# Fitting a nanobody to YbeY, edit by edit

A protein surface that mixes charged and greasy side chains is an awkward thing to bind. Covering the greasy patches means approaching the charges, and a charge stripped of water needs a partner. Our site, on the endoribonuclease YbeY from Similichlamydia, poses this problem across a group of helices and their neighbouring loops. Every structure and outcome here comes from computation, and nothing has been measured at the bench.

The target sequence: MLLVTVENSQRDLVLCFRDLPTLVKRVLREVRVSASSVTLYFADIESICQLHAQFFGDPFPTDCISFPLHDHCSPPFRCSLLGEIFICPRTAVDYAQEKGKDPYEEVLLYLVHGLLHLSGFEDQSSKGRDAMLLKQEKIVSILLEQNLTLKPKVRVETLSESFSLLRI

The starting nanobody: QVQLVESGGGLVQAGGSLRLSCGASGTIIRFNRMGWYRQASGKQRELVASISSVGITEYADSVKGRFTISRDNAKNTVYLQMNSLKPEDTAVYYCKAVYERLGDYTEYWGQGTQVTVSS

The predicted pose of the binder on its target:
Amino acid sequence: MLLVTVENSQRDLVLCFRDLPTLVKRVLREVRVSASSVTLYFADIESICQLHAQFFGDPFPTDCISFPLHDHCSPPFRCSLLGEIFICPRTAVDYAQEKGKDPYEEVLLYLVHGLLHLSGFEDQSSKGRDAMLLKQEKIVSILLEQNLTLKPKVRVETLSESFSLLRI
Amino acid sequence: QVQLVESGGGLVQAGGSLRLSCGASGTIIRFNRMGWYRQASGKQRELVASISSVGITEYADSVKGRFTISRDNAKNTVYLQMNSLKPEDTAVYYCKAVYERLGDYTEYWGQGTQVTVSS
Repeated sequence: MLLVTVENSQRDLVLCFRDLPTLVKRVLREVRVSASSVTLYFADIESICQLHAQFFGDPFPTDCISFPLHDHCSPPFRCSLLGEIFICPRTAVDYAQEKGKDPYEEVLLYLVHGLLHLSGFEDQSSKGRDAMLLKQEKIVSILLEQNLTLKPKVRVETLSESFSLLRI
Repeated sequence: QVQLVESGGGLVQAGGSLRLSCGASGTIIRFNRMGWYRQASGKQRELVASISSVGITEYADSVKGRFTISRDNAKNTVYLQMNSLKPEDTAVYYCKAVYERLGDYTEYWGQGTQVTVSS
């Protein structure tokens, strides 16, 4: 039983949260973590900067910030409160535009990154950082293959109109 | 190889103005932050001003109201407009750029440009 709580205070990217509980469960399963609750904030640039300044002394934008609410160091484990993740979709949109990539894949990567941090993965050492990045890419690939994303869903009626050569 | 190249330094009388610029070459990376630091003879290098890729700025208290930082993301260039210059602004001014994504953090520094403010 996992409760995913979502607060969305940004308008830089239109997000669909329909699959989010399944998405989070899939990530945690991959890393062998079981939790009762996690909180996800999709924050605007001003909010992420305020948090970054308050907790890290750096008022500049960042992609995501994670706050574990347990003391476990590495998987596997079980906990009640996994933690909180603040994600800045504006940072993902800007990066994706520069690289010619899908902003929904970038924001998905930020979410996976945050979940790995809450799960006890570390990126302070060079070796740990490289291993974590590879794990993130693998998990994102799995999620994309299973169509577990934050992208708004295309309605079947819209596809029918396009595909039926317009027999609406 | 990322290279930051400063320009616009020189000698100016107190009360005068200078505009520094810093361009990045050898990369197409858009930096999360660009900024200016200065080091006066015998002192520690200190922040003057910085600006994020989305236009959020930070200024040292000693330069607020006199200096303005701006950037052109398309050119990977940062500018520092320095007005009402004082002798205590005399220093070597260094350009800094920061790339950061998902904990991957790299700093780049220019070679510096001398600013001398005479009485």

Residues are numbered sequentially along each chain, rather than by an antibody scheme. Each variant is built on the best design so far, the incumbent, and compared with it.

At the start, the binder's CDR3 loop makes most of the contacts. Its Leu102 nestles against the target's Asp63, Leu109, Tyr110 and His113, with a backbone hydrogen bond to Asp63. Its Arg101 lies on the target's Tyr95 and pairs with Glu106, while its Asp104 pairs with the target's Arg129. Arg33 in CDR1 meets the target's Asp58 and Phe60, and Val54 in CDR2 touches the target's Ile45.

## Leu102Phe and Asp104Ser

Together, Leu102Phe and Asp104Ser are predicted to weaken binding. The variant cannot be placed reliably on the target, so it has no trustworthy new contacts to inspect. Phenylalanine brings a broad, rigid ring where leucine fitted, and serine cannot keep the salt bridge to the target's Arg129. Either could be responsible, and the starting design remains the incumbent.

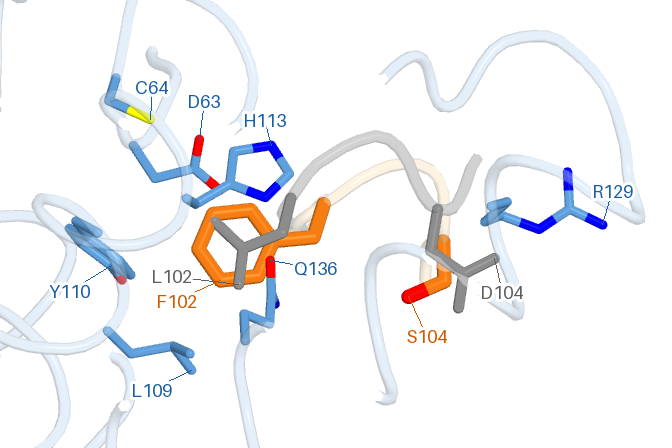
Leu102Phe and Asp104Ser near the target's Asp63, Tyr110, His113 and Arg129, with old side chains in gray, new ones in orange and target residues in blue. These views use one predicted model apiece and draw its polar contacts as dashes; the text goes by what most predictions agree on, which may be fewer bonds.

## Ile28Thr and Leu102Ile

Pairing Ile28Thr with Leu102Ile gives a predicted loss, and both edits are dropped. In CDR1, Ile28 only grazes the target's Glu98, and threonine makes the position smaller and more polar. At 102, isoleucine keeps leucine's greasiness but branches closer to the backbone. No dependable binding pose emerges, and the old contacts do not show which edit matters.

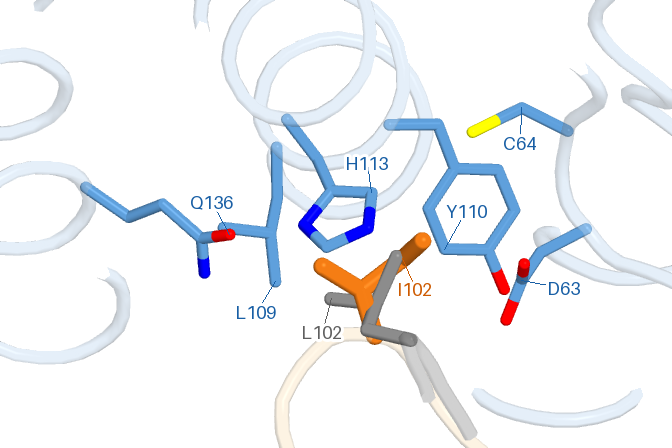
Leu102Ile among the target's Asp63, Leu109, Tyr110 and His113.

## Arg33Glu

Reversing a CDR1 charge with Arg33Glu is predicted to strengthen binding. That is surprising, because Arg33 has a salt bridge to the target's Asp58 and rests on Phe60, whereas Glu33 holds no lasting contact.

The whole binder shifts, however. Its Ile28 now lies against the target's Asp94, its Arg30 reaches Phe60, and its Ser53 hydrogen-bonds to Asp58, although its Asp104 loses the salt bridge to Arg129. The benefit probably comes from this new seating rather than from any bond the glutamate makes. This variant becomes the incumbent.

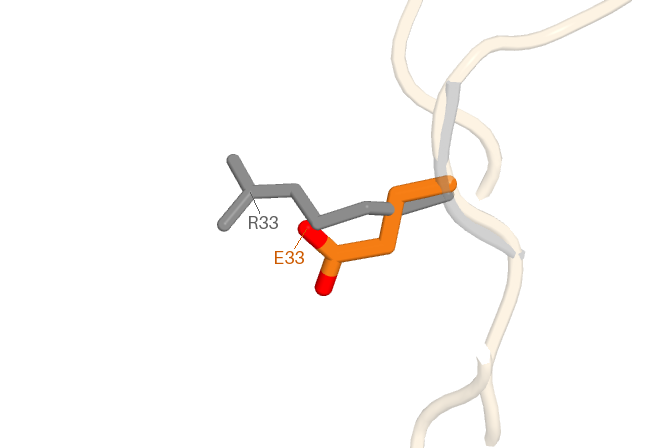
Arg33Glu, with the old binder laid onto the new pose and no target residue near enough to draw.

## Leu102Asn

Leu102Asn brings a large predicted loss, leaving no convincing pose. Asparagine is close to leucine in size, but its amide needs hydrogen-bond partners. Beside the target's Leu109 and the rings of Tyr110 and His113, it would probably give up water for little in return. The incumbent keeps its leucine.

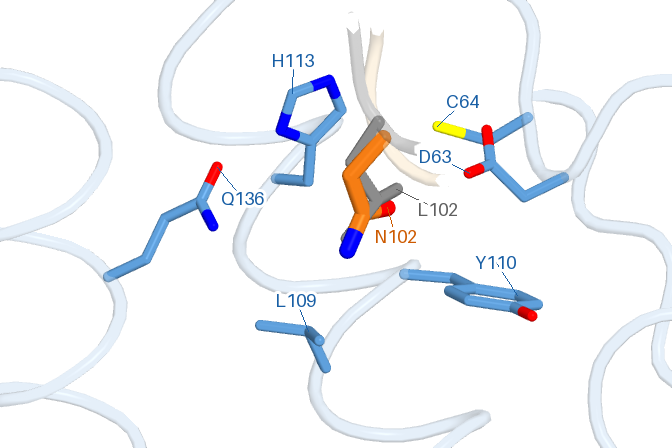
Leu102Asn beside the target's Asp63, Leu109, Tyr110 and His113.

## Arg101Val and Tyr108Arg

Predicted binding falls sharply with Arg101Val and Tyr108Arg, and neither is kept. Valine lacks the reach and charge that let Arg101 engage the target's Tyr95 and Glu106. The binder's Tyr108 only brushes the target's Lys99, but an arginine there could bring like charges together. With the variant's placement uncertain, both explanations stay open.

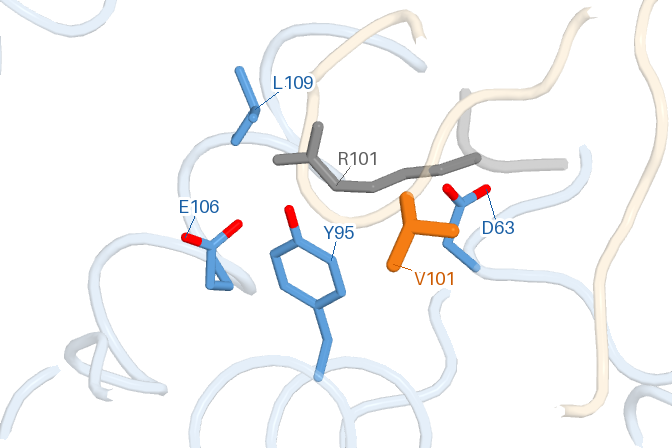
Arg101Val with the target's Asp63, Tyr95, Glu106 and Leu109.

## Tyr99Glu, Gly103Ala, Asp104Tyr and Tyr108Asp

Rewriting CDR3 with Tyr99Glu, Gly103Ala, Asp104Tyr and Tyr108Asp is predicted to weaken binding greatly. Of the original residues, only Tyr99 has a substantial contact, with the target's Tyr95. The others just skim the target, around Asp123, Arg129 and Lys99. Trading an aromatic ring for a charge may hurt, as may losing glycine's flexibility, but the variant has no reliable pose and the causes cannot be separated. The incumbent stands.

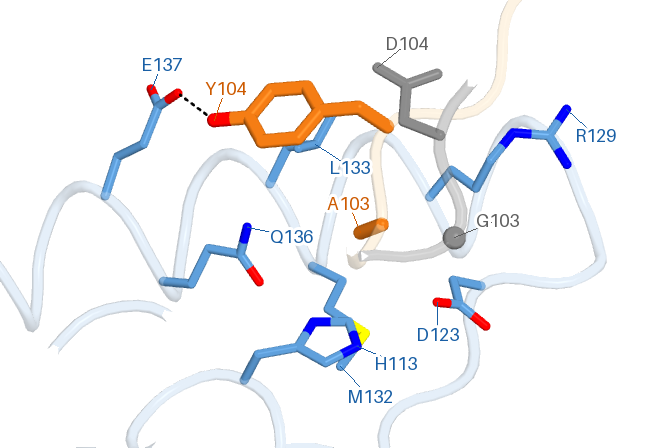
Gly103Ala and Asp104Tyr near the target's His113, Asp123 and Arg129.

## Asn32Lys

The CDR1 edit Asn32Lys yields a predicted gain. Asn32 already rests on the target's Phe60, and lysine keeps that contact while adding a salt bridge to Asp58. The binder's Arg30 also picks up the target's Ile45.

Lysine seems well suited to this loop, offering a hydrocarbon stem to the ring and a positive tip to the acid. Asp58 again has a charged partner, now one position along from the original arginine, and Lys32 joins the incumbent.

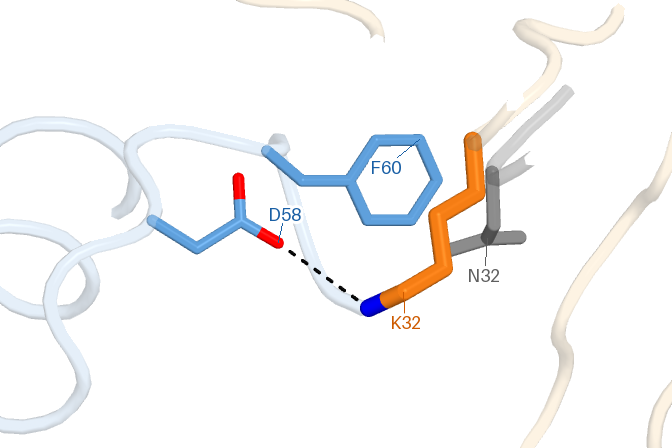
Asn32Lys beside the target's Asp58 and Phe60.

## Phe31Leu and Tyr99Phe

Phe31Leu and Tyr99Phe together are predicted to strengthen binding, and both carry forward. The binder's position 31 stays at the fringe of the target's Phe60, and its position 99 still lies against Tyr95 without the hydroxyl. What is new is that the binder's Ile29 also reaches Tyr95. Slightly smaller side chains may let the loops settle around that ring, though neither edit can be credited alone.

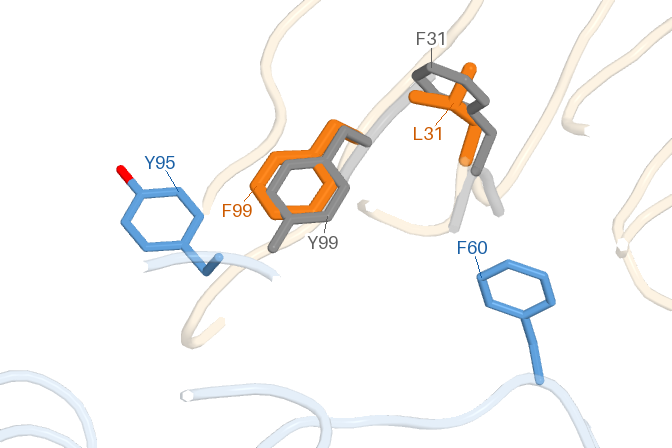
Tyr99Phe and Phe31Leu with the target's Phe60 and Tyr95.

## Val54His

Val54His leaves predicted binding essentially unchanged. In the current pose, this CDR2 valine sits against the target's Asp58 and Pro59, and histidine keeps only the proline contact. The position appears to accept a larger, more polar side chain without profiting from it, so valine stays.

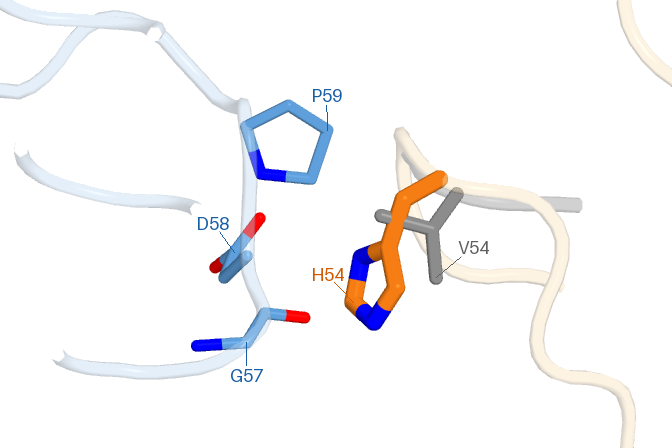
Val54His next to the target's Gly57, Asp58 and Pro59.

## Leu102Phe

On its own, Leu102Phe produces a large predicted loss and is discarded. The binder no longer settles into a dependable pose, and this time no second edit shares the blame. The space bounded by the target's Asp63, Leu109, Tyr110 and His113 probably cannot accommodate the ring. Taken with the asparagine result, this suggests that both shape and greasiness matter here.

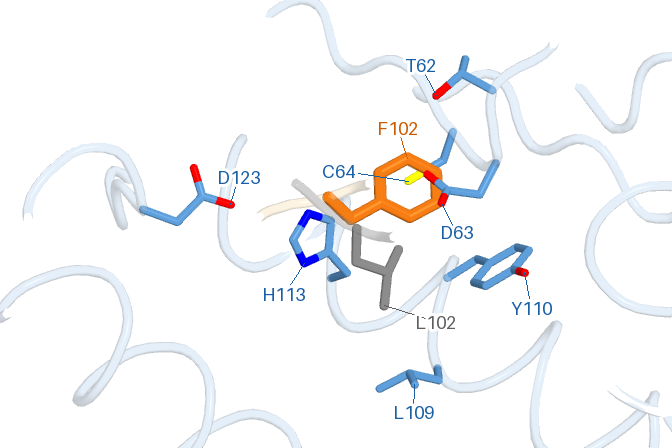
Leu102Phe, laid onto the earlier design's pose, among the target's Asp63, Leu109, Tyr110 and His113.

## Lys32Gly

Removing a side chain with Lys32Gly is predicted to weaken binding severely. Glycine retains neither the salt bridge to the target's Asp58 nor the contact with Phe60. The binder's Arg30 also lets go of Phe60 and of a salt bridge it has formed with Asp94.

New contacts, from the binder's Thr27 to Glu98 and from its Glu100 to Phe60, do not compensate. Lys32 seems to steady its neighbours as well as bind directly, and it stays in the incumbent.

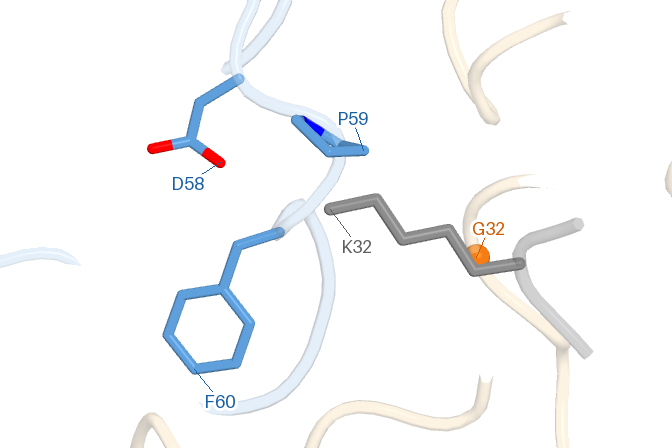
Lys32Gly beside the target's Asp58, Pro59 and Phe60.

## Arg101Val

Alone, Arg101Val causes a steep predicted loss, with no credible pose remaining. The earlier partner edit at 108 is therefore not needed to do the damage. Arginine can lie along the target's Tyr95 while pairing its tip with Glu106, and short, neutral valine presumably cannot replace that combination. Arg101 is retained.

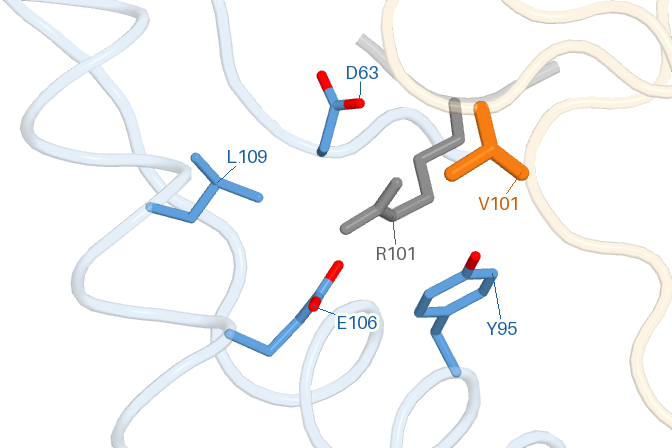
Arg101Val near the target's Tyr95 and Glu106.

## Gly26Tyr, Ile28Leu, Ser53Gly and Leu102Ile

The combination of Gly26Tyr, Ile28Leu, Ser53Gly and Leu102Ile gives a predicted gain and becomes the incumbent. Where Gly26 hardly reaches the target's Glu98, tyrosine lies against both Glu98 and Lys99. Leu28 gives up the target's Asp94 but keeps Gln97 and Glu98, including a backbone hydrogen bond to Glu98, and the binder's Thr27 adds another. In CDR2, position 53 remains marginal, while Val54 gains the target's Phe60.

Ile102 preserves all of leucine's contacts, so isoleucine fits in this setting despite the earlier loss alongside Ile28Thr. Broader coverage of the target's helix by CDR1 is a plausible source of the gain, but no edit is isolated.

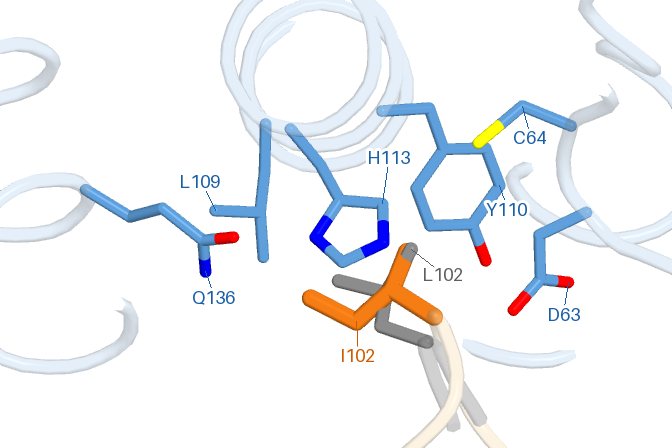
Leu102Ile with the target's Asp63, Leu109, Tyr110 and His113.

## Leu28Lys and Val54Pro

With Leu28Lys and Val54Pro comes a large predicted loss, and both are rejected. The binder shifts, and Lys28 leaves the target's Gln97 and Glu98 for Asp94, ending up near the like-charged Arg90. Pro54 only skirts the target's Phe56, Gly57 and Asp58, whereas valine rests on Pro59 and Phe60.

The binder's Tyr26 loses Lys99, its Thr27 loses the hydrogen bond to Glu98, and its Arg30 loses Ile45. There are fresh contacts with the target's Thr62 and Phe60, but the binder's Glu100 now approaches another acid, Asp123. Charge repulsion or a proline-stiffened CDR2 could each contribute.

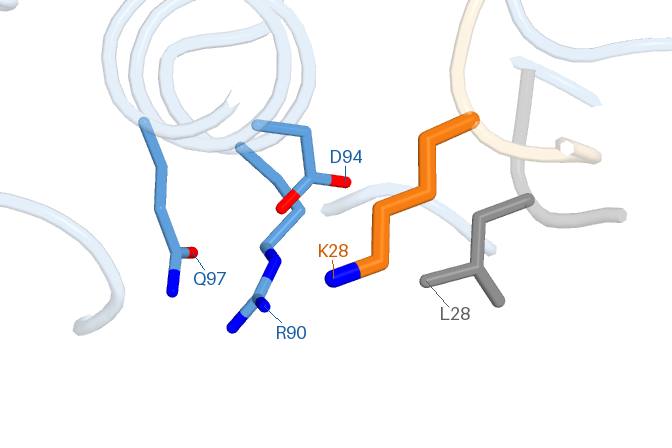
Leu28Lys, with the old binder laid onto the new pose, near the target's Arg90, Asp94 and Gln97.

## Arg30Thr, Gly53Ala, Phe99Asn and Glu100Asp

Arg30Thr, Gly53Ala, Phe99Asn and Glu100Asp are jointly predicted to weaken binding a great deal, and the incumbent holds. Although close to the target's Arg90, the binder's Arg30 spans Ile45, Phe60 and Pro61 and pairs with Asp94, a reach threonine cannot match. Asn99 removes the ring that meets the target's Tyr95. Positions 53 and 100 have only glancing contacts, making the other edits likelier causes, but without a reliable pose this remains an inference.

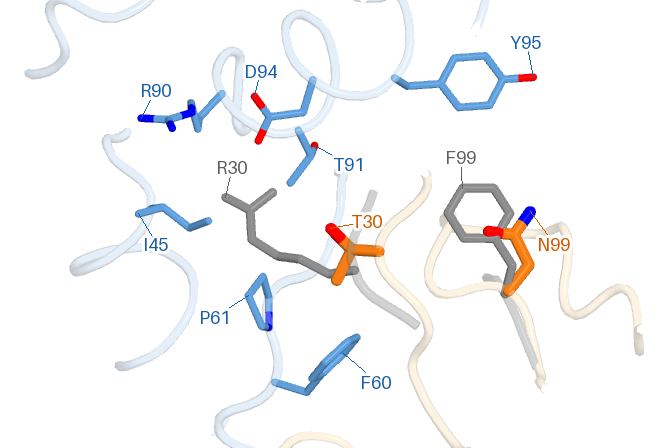
Arg30Thr and Phe99Asn, laid onto the earlier design's pose, with the target's Ile45, Phe60, Pro61, Asp94 and Tyr95.

## The best design

The best design carries Gly26Tyr, Ile28Leu, Phe31Leu, Asn32Lys, Arg33Glu, Ser53Gly, Tyr99Phe and Leu102Ile. It shows a large predicted gain over the start, with a confidently modelled interface in which the binder's Asp104 once again pairs with the target's Arg129.

Its sequence: QVQLVESGGGLVQAGGSLRLSCGASYTLIRLKEMGWYRQASGKQRELVASISGVGITEYADSVKGRFTISRDNAKNTVYLQMNSLKPEDTAVYYCKAVFERIGDYTEYWGQGTQVTVSS

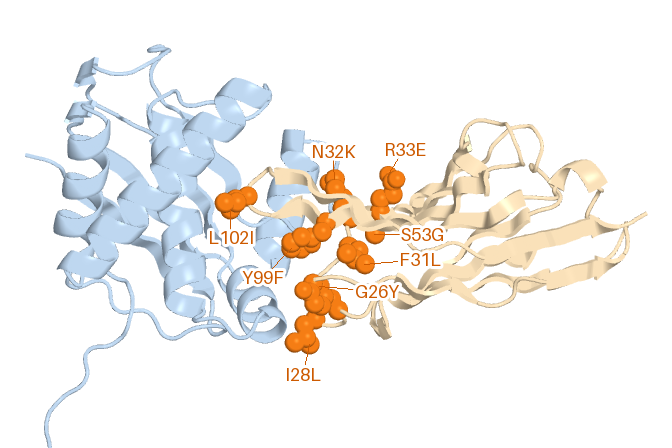
The whole complex, with the target in pale blue, the binder in pale orange and side chains that differ from the start as orange spheres.

## What this target wants

In CDR3, the predictions favor a branched aliphatic residue, leucine or isoleucine, at binder position 102, against the target's Leu109, Tyr110 and His113. They favor arginine at 101, serving both Tyr95 and Glu106. The best design also keeps an aromatic ring at 99 beside Tyr95.

In CDR1, they favor lysine at 32 for the target's Asp58 and Phe60, and glutamate over the original arginine at 33. With less certainty, since these positions never change alone, they support arginine at 30, tyrosine at 26 and a hydrophobic residue at 28, with the binder's backbone hydrogen-bonded to the target's Glu98.

The clearest things to avoid are phenylalanine or asparagine at 102, valine at 101 and glycine at 32. Lysine at 28 together with proline at 54 also fares poorly. Across this mixed surface, the modelled interface leans on long, positively charged side chains that can cover a ring and meet an acid at once.